Antibody recognition of an actinomycete ester cyclase

A glutamate on a helix of this Actinomycetes ester cyclase lies at the center of the site engaged by an antibody Fv, with a leucine and an arginine one turn away. All structures and binding changes described here come from computation rather than experiment.

Target sequence: MAELSDEGSKLVRTYYEQFLTAPGDLRIADEILAPDVVFDNPISPDGIHGLPAYKEFALRWYGGFPDRVFTIDELLEQEDKVAASFTITGTHRGVFMGAAPTGERITVRGMNIFRIEEGRIKEVHAFFDPRQLLGPLGLGA

Starting Fv: VH: QVQLQQSGDDLVKPGASVKLSCKASGYTFTDSSIDWIKQRPGQGLEWIGRIHLIFNEIYYNEIFKGKATLTVDISSSTAYIQLSSLSSEDSAVYFCARFSLDLIALDYWGQGTSVTVSS VL: DIQMTQSPASLSASVGETVTITCRTSGDIFNFLAWYQQKQGKSPQLLVYNANKLADGVPSRFSGSGSVTQYTLKISSLQPEDFGNYYCQHIVYSTATFGGGTKVEIK

This is the structural model for those sequences.
């Protein structure tokens, strides 16, 4: 049985529970993300690079889905990596990716793989079906 | 120190256009956003719009679409608002303000520019 | 589209009194609300962000509270320098909306 560090798991729980889930706090990013963090995800094809961009990305979610909840379904840590499966729920109550608020509920299931470096999240690799997010909003049709 | 220095007051004729500037210093200009706010004499504050520099997105209050155009010059760390087809209703003080991501609020304001539209 | 109703439109109070300004919203704004002070002939200054968090350098006699559709700015022990106009603001990534303002006059 490999020994588990709790430090990566604690960073990732903070990421979902304090940074992303409502109400959210963008200053948490300064504590848990590396200054040169890289985030790839299905709805940002060029990726998100660095803290200011990551905070603006998160702020779009704060505005679009002010009641959002990011739930960790499974969490696995080994060495410098954490894998987390998640479920996102929320109501579309603000402009998001150019869509005016629809009032529709979203449920998005997916996974992130995090790489931890020097006590901070350095890389985030997101895997989810973007139709689960964009479909209810009327995007992508 | 964060500072937003706005251009000088302007007296303009009806039907003309004016372009106001807001020069930022004391922070990384491209890591933030700029809002513009109108205040007519003796009246309250009215949000005009925002330009987000990281993702190059501009949002307008609907009543200012067609009236106001927001732009930036990154090399000079300067934001601009152009007001078109001026009428007496456009006589106001115009403020720029920095939108703080961390606070989700307007944390630093320029000194304001007074525009007076007269015949 | 969130509509902001700020009350009262004006008030007069003596130095040392406690005053309260209310901002009501047409829908839940999830504490995305700021308060600003504007003294005569000056630019607005941030007082409160996230409904209840005091901006740096703001005296502790100012406090924000509320949730959902009703938010309050309280000024305890009013001082002569607190004379001016106060504005609430709903503010998110894509939009912002100011309340109508409250003029505070010191007796």
């Amino acid at each position: 049985m490999a020994e588990l560090s709790d430090e990566g798991s604690k960073l990732v729980r903070t990421y979902y529970e304090q940074f992303l889930t409502a109400p959210g706090d963008l200053r948490i990013a300064d504590e848990i993300l590396a200054p040169d963090v890289v985030f790839d995800n299905p709805i940002s094809p060029d990726g998100i690079h660095g803290l200011p961009a990551y905070k603006e990305f998160a702020l779009r979610w704060y505005g679009g889905f002010p009641d959002r909840v990011f739930t960790i379904d499974e969490l696995l840590e080994q060495e410098d990596k954490v894998a987390a499966s998640f479920t996102i729920t929320g109501t579309h109550r603000g402009v998001f990716m150019g869509a005016a608020p629809t009032g529709e509920r979203i449920t998005v299931r997916g996974m992130n793989i995090f790489r931890i470096e020097e006590g901070r999240i350095k890389e985030v690799h997101a895997f989810f079906d973007p139709r689960q997010l964009l479909g209810p909003l009327g995007l992508g049709a | 120190q964060v500072q937003l220095q706005q251009s000088g007051d302007d007296l303009v004729k009806p039907g003309a256009s004016v372009k106001l500037s807001c020069k930022a210093s004391g922070y990384t200009f491209t890591d933030s956003s700029i809002d513009w706010i109108k205040q007519r004499p003796g009246q309250g504050l009215e949000w005009i719009g925002r330009i987000h520099l990281i993702f190059n997105e501009i949002y307008y209050n609907e009543i200012f679409k067609g009236k106001a155009t927001l732009t930036v010059d990154i090399s000079s760390s300067t934001a601009y608002i152009q007001l078109s087809s001026l009428s007496s209703e456009d006589s106001a003080v115009y403020f720029c303000a920095r939108f703080s991501l961390d606070l989700i609020a307007l944390d630093y304001w320029g000194q304001g520019t007074s525009v007076t539209v007269s015949s | 589209d969130i509509q902001m109703t700020q009350s009262p439109a004006s008030l007069s109070a003596s130095v040392g009194e406690t005053v309260t300004i209310t901002c009501r919203t047409s829908g839940d704004i999830f504490n995305f609300l700021a308060w600003y002070q504007q003294k005569q002939g000056k630019s607005p200054q941030l007082l409160v962000y996230n409904a209840n968090k005091l901006a740096d350098g703001v005296p502790s006699r100012f406090s924000g509270s509320g949730s959902v559709t009703q938010y309050t700015l309280k000024i305890s022990s009013l001082q002569p320098e607190d004379f001016g106009n106060y504005y609430c603001q709903h503010i998110v990534y894509s939009t912002a909306t100011f309340g109508g303002g409250t003029k505070v006059e010191i007796k």

Numbering is sequential along each chain. Antibody residues are marked VH or VL, and unmarked residues belong to the target. Each mutant is compared with the parent sequence, the best design up to that point.

VH His52, in CDR-H2, only grazes the central glutamate, Glu56. Introduced into the starting Fv, VH H52N produces a predicted gain in binding. The asparagine hydrogen-bonds to Glu56, and VH Tyr59 gains a hydrogen bond to Arg60, although VL Tyr93 loses its bond to Glu56 and VL Ser94 eases away from Val95. The compact amide seems well placed to donate to the carboxylate. This mutant becomes the parent sequence.

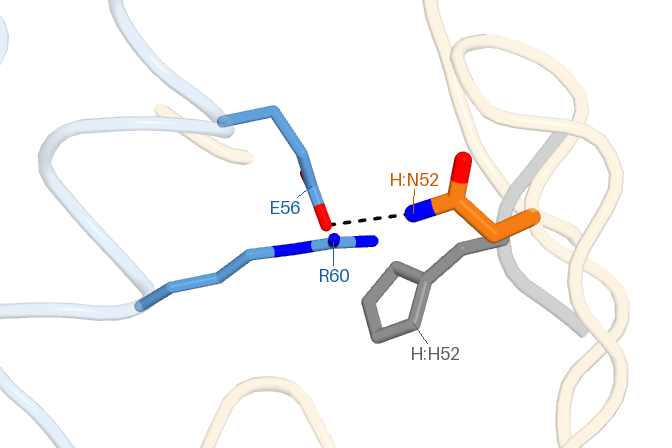
VH H52N near Glu56 and Arg60, with the old side chain gray, the new one orange and target residues blue. Here and below, any dashes link polar atoms that lie close in one sampled model; the text follows the consensus of the predictions, so the two can differ.

VL F32N + Y49Q replaces a CDR-L1 ring resting against Tyr62 and a framework tyrosine that brushes Arg27. Per the model, the pair impairs recognition. VL Asn32 makes no stable contact, VL Gln49 remains marginal, and the VH Tyr59 bond to Arg60 disappears. Loss of the aromatic pairing is a plausible cause, though neither substitution is tested alone.

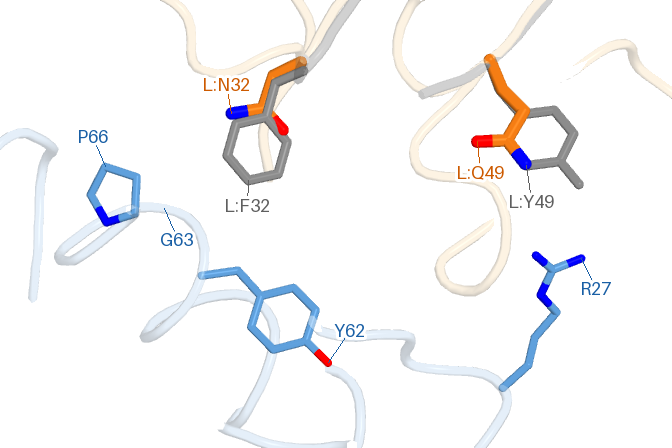
VL F32N + Y49Q with Arg27, Tyr62, Gly63 and Pro66.

VL Phe30 lies against the loop residues Pro66 and Arg93, while VL Phe32 meets Tyr62. With VL F30Y + F32L, predicted binding worsens. VL Tyr30 keeps both contacts, but VL Leu32 fails to hold Tyr62, suggesting that hydrophobicity alone cannot replace the ring.

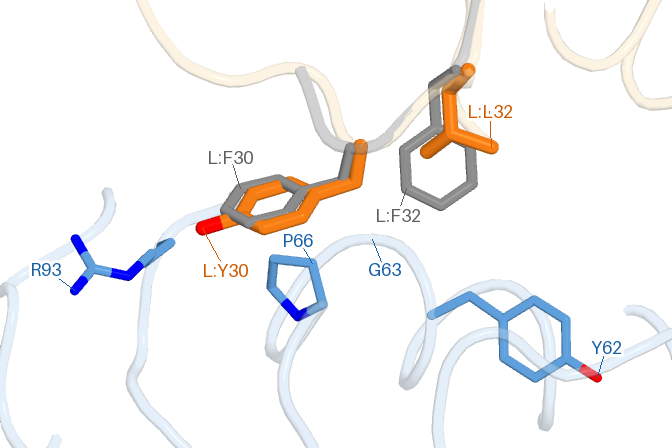
VL F30Y + F32L with Tyr62, Gly63, Pro66 and Arg93.

VH F55Y + F99Y adds hydroxyls to two rings, the first touching Ile48, Ala53, Glu56 and Arg60, the second Leu59. In this binder, the pair sharply reduces computed binding. VH Tyr55 hydrogen-bonds to the backbone of Ala53 and Phe57 but gives up nonpolar contact with Ile48 and Ala53. VH Tyr99 retains Leu59, and the VH Tyr59 bond to Arg60 is lost. The new bonds may not repay the cost of burying polar groups.

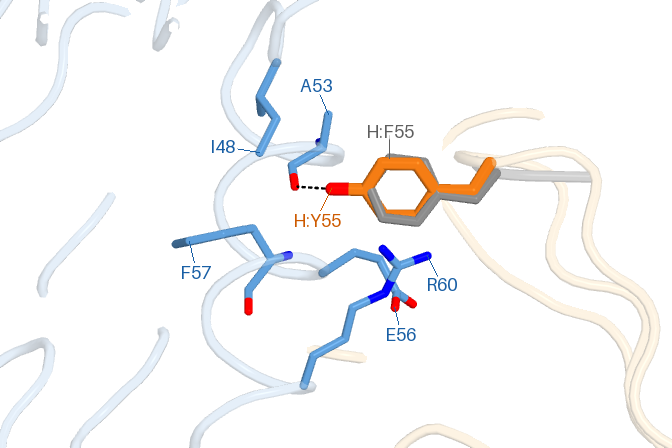
VH F55Y with Ile48, Ala53, Glu56, Phe57 and Arg60.

VH Y59H + VL F30L alters the tyrosine bonded to Arg60 and the ring spanning Pro66 and Arg93. Modelled binding under these substitutions is severely impaired. VH His59 has no lasting partner, VL Leu30 reaches only Pro66, and VH Ile54 loses touch with Glu56. Both replacements may be too short to maintain the original contacts.

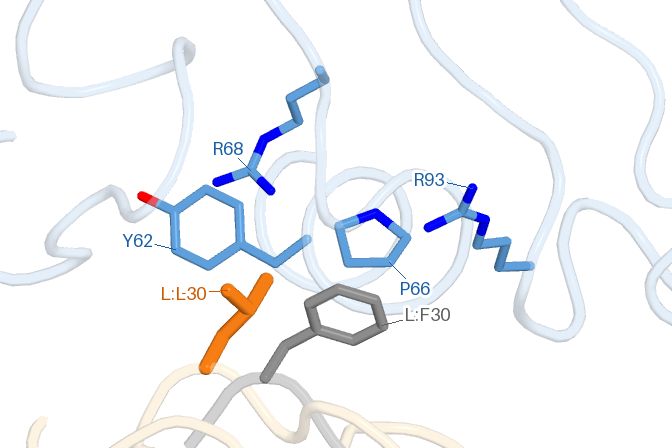
VL F30L with Tyr62, Pro66, Arg68 and Arg93.

VH Ile54 covers Pro52, Ala53 and Glu56, whereas VH Leu103 merely skims Arg27. For VH I54L + L103I, the prediction is a major setback. The model cannot place this Fv reliably, so no contacts explain the result. Moving a side-chain branch may disturb the fit or the shape of either loop.

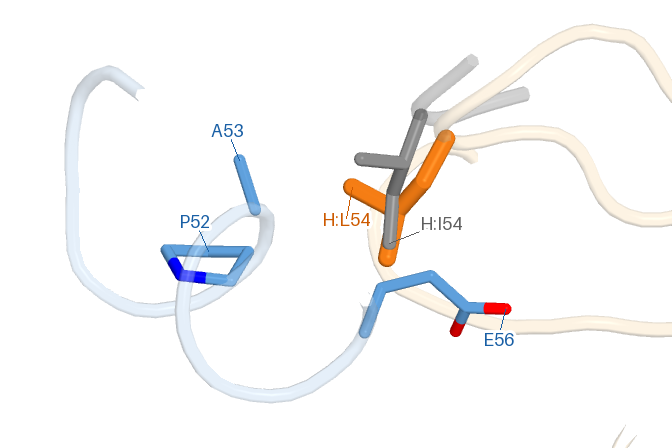
VH I54L with Pro52, Ala53 and Glu56.

In CDR-L3, VL Tyr93 contacts Leu59, Arg60 and Val95 and hydrogen-bonds to the Val95 backbone, while VL Ser94 sits just within reach of Val95. Introduced into the parent sequence, VL Y93F + S94D produces a gain in computed binding. VL Phe93 keeps only Leu59 and Arg60, and VL Asp94 stays peripheral. The hydroxyl appears dispensable, but the contacts do not account for the gain. Both substitutions are carried forward.

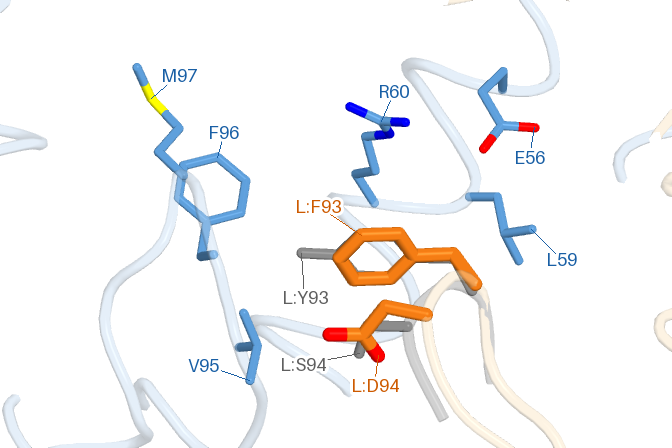
VL Y93F + S94D with Glu56, Leu59, Arg60, Val95, Phe96 and Met97.

VH S33G removes a CDR-H1 side chain that has no regular contact with the target. Per the model, it greatly impairs recognition. The glycine makes no stable contact either, so the cause is presumably indirect, perhaps a more flexible loop or weaker support for neighboring residues.

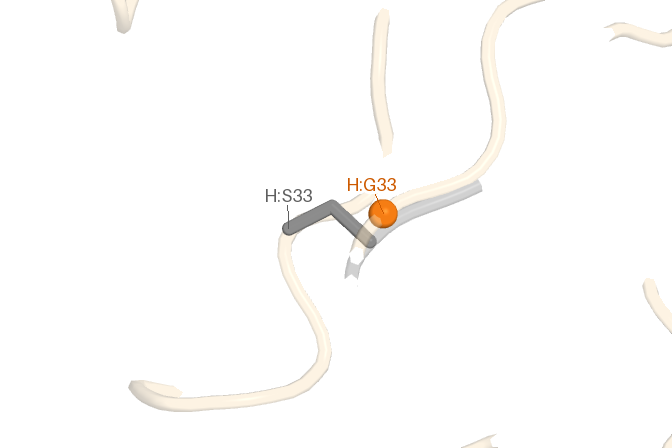
VH S33G, with no target residue close enough to be drawn.

VH N52S + D102M changes the asparagine bonded to Glu56 and a CDR-H3 aspartate that touches Arg27 and forms a salt bridge with Lys55, close to the like-charged Asp30. Here predicted binding worsens greatly, and no dependable complex emerges. Serine may be too short to reach Glu56, and methionine cannot form the salt bridge, which may outweigh any relief of repulsion.

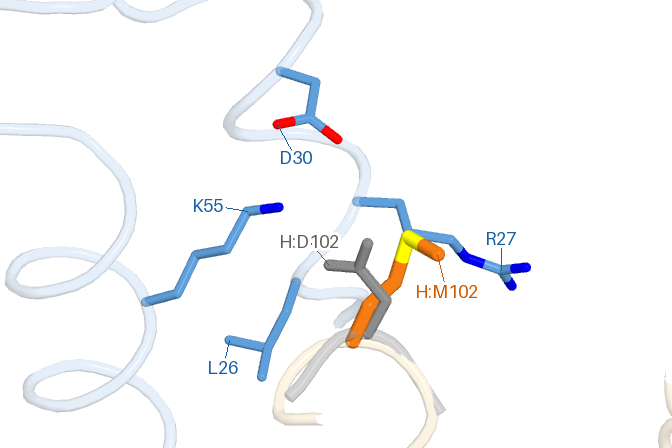
VH D102M, laid onto the earlier design's pose, with Leu26, Arg27, Asp30 and Lys55.

VH Leu101 leans against Glu56, and VL Phe93 against Leu59 and Arg60. In this binder, VH L101K + VL F93W boosts predicted binding. The lysine forms a salt bridge with Glu56 and also contacts Leu26, Pro52 and Lys55. The tryptophan adds Val95, although VL Phe32 loses a contact with Gly63. Charge pairing and a broader ring may both contribute, and this mutant becomes the parent sequence.

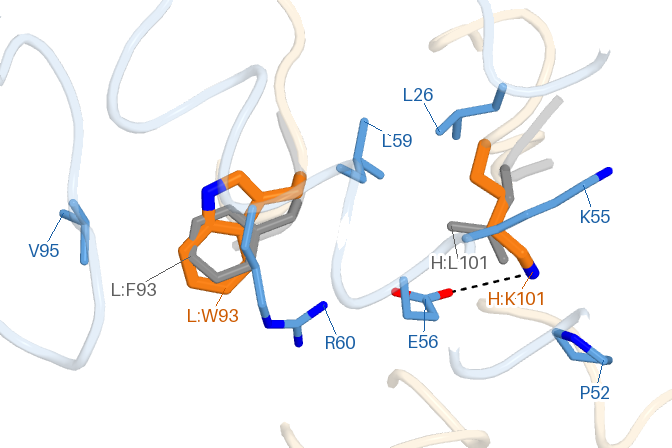
VH L101K + VL F93W with Leu26, Pro52, Lys55, Glu56, Leu59, Arg60 and Val95.

VH N52H restores the original histidine in place of the asparagine bonded to Glu56. Computed binding under this reversion is severely impaired. The histidine finds no stable partner, the hydrogen bonds from VH Tyr59 to Arg60 and from VL Tyr49 to Arg27 vanish, and VH Lys101 trades Leu26 for Leu59. Added contacts from VL Trp93 to Glu56 and VL Asp94 to Val95 do not compensate. The asparagine appears to help seat the wider interface, even with a lysine now serving Glu56.

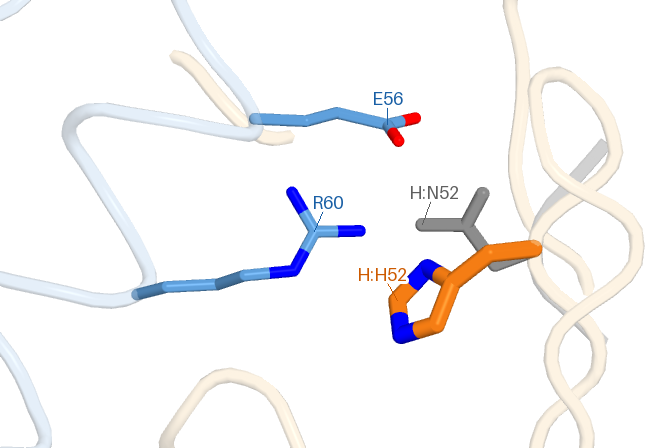
VH N52H with Glu56 and Arg60.

VH F55N + F99I removes two rings, one now lying against Glu56 and Arg60 and the other against Leu59. The modelled result is a major setback, with no trustworthy placement of the Fv. Since the double tyrosine mutant also fares poorly, at least one of these positions probably depends on the shape and nonpolar character of phenylalanine.

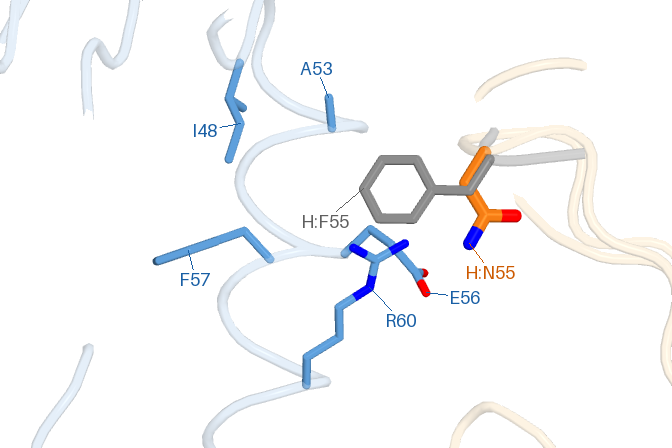
VH F55N with Ile48, Ala53, Glu56, Phe57 and Arg60.

VH N52R + VL F32L replaces the hydrogen-bond donor to Glu56 and the aromatic partner of Tyr62. Introduced into the parent sequence, the pair produces a large predicted loss in binding and leaves the binding mode unresolved. Arginine complements glutamate in charge but may be too bulky here, and VL Leu32 has already been seen to miss Tyr62.

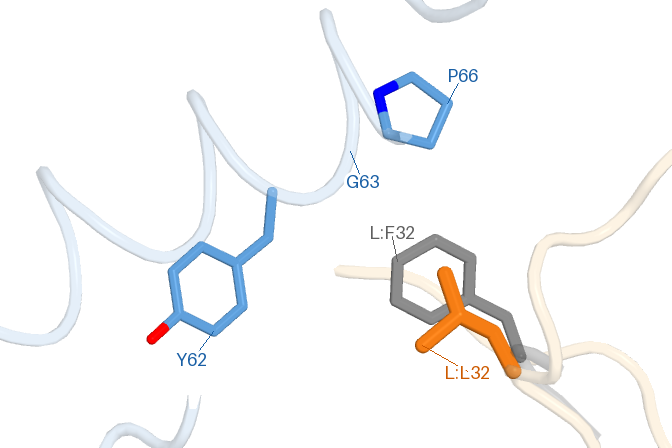
VL F32L, laid onto the earlier design's pose, with Tyr62, Gly63 and Pro66.

VL Trp93 spans Leu59, Arg60 and Val95, with VL Asp94 at the fringe of Val95. Per the model, VL W93F + D94S strongly impairs recognition. The new residues touch the same partners, so the contacts offer no clear explanation. The smaller ring may cover less surface, or the aspartate may have a longer-range electrostatic role.

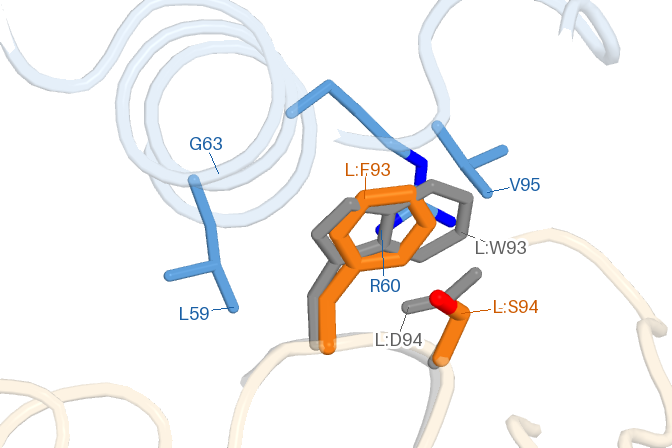
VL W93F + D94S with Leu59, Arg60, Gly63 and Val95.

The best design carries VH H52N + L101K and VL Y93W + S94D. It is predicted to bind far better than the starting Fv, with a confidently modelled interface.

Final Fv: VH: QVQLQQSGDDLVKPGASVKLSCKASGYTFTDSSIDWIKQRPGQGLEWIGRINLIFNEIYYNEIFKGKATLTVDISSSTAYIQLSSLSSEDSAVYFCARFSKDLIALDYWGQGTSVTVSS VL: DIQMTQSPASLSASVGETVTITCRTSGDIFNFLAWYQQKQGKSPQLLVYNANKLADGVPSRFSGSGSVTQYTLKISSLQPEDFGNYYCQHIVWDTATFGGGTKVEIK

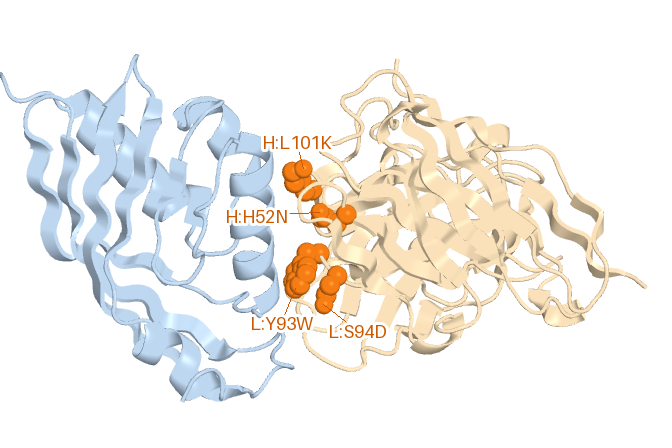
The final complex, with the target pale blue, the Fv pale orange and side chains that differ from the start as orange spheres.

The predictions favor a binder that meets Glu56 with a compact amide at VH 52 and a lysine at VH 101. Around this center, they favor polar partners for the basic residues: VH Glu57 and VH Tyr59 for Arg60, VH Asp102 for Lys55, and VL Tyr49 for Arg27. Nonpolar side chains complete the fit, with VL Trp93, VH Phe99 and VH Ile104 over Leu59, VH Ile54 and VH Phe55 along the Glu56 helix, VL Phe32 against Tyr62, and VL Phe30 across Pro66 and Arg93. VH Ser33 and VL Asp94 are best retained despite little direct contact. The clearest things to avoid are histidine at VH 52 and glycine at VH 33. Paired substitutions also argue, less specifically, against shrinking the aromatic contacts, adding hydroxyls to the two VH phenylalanines, or removing the charge that faces Lys55.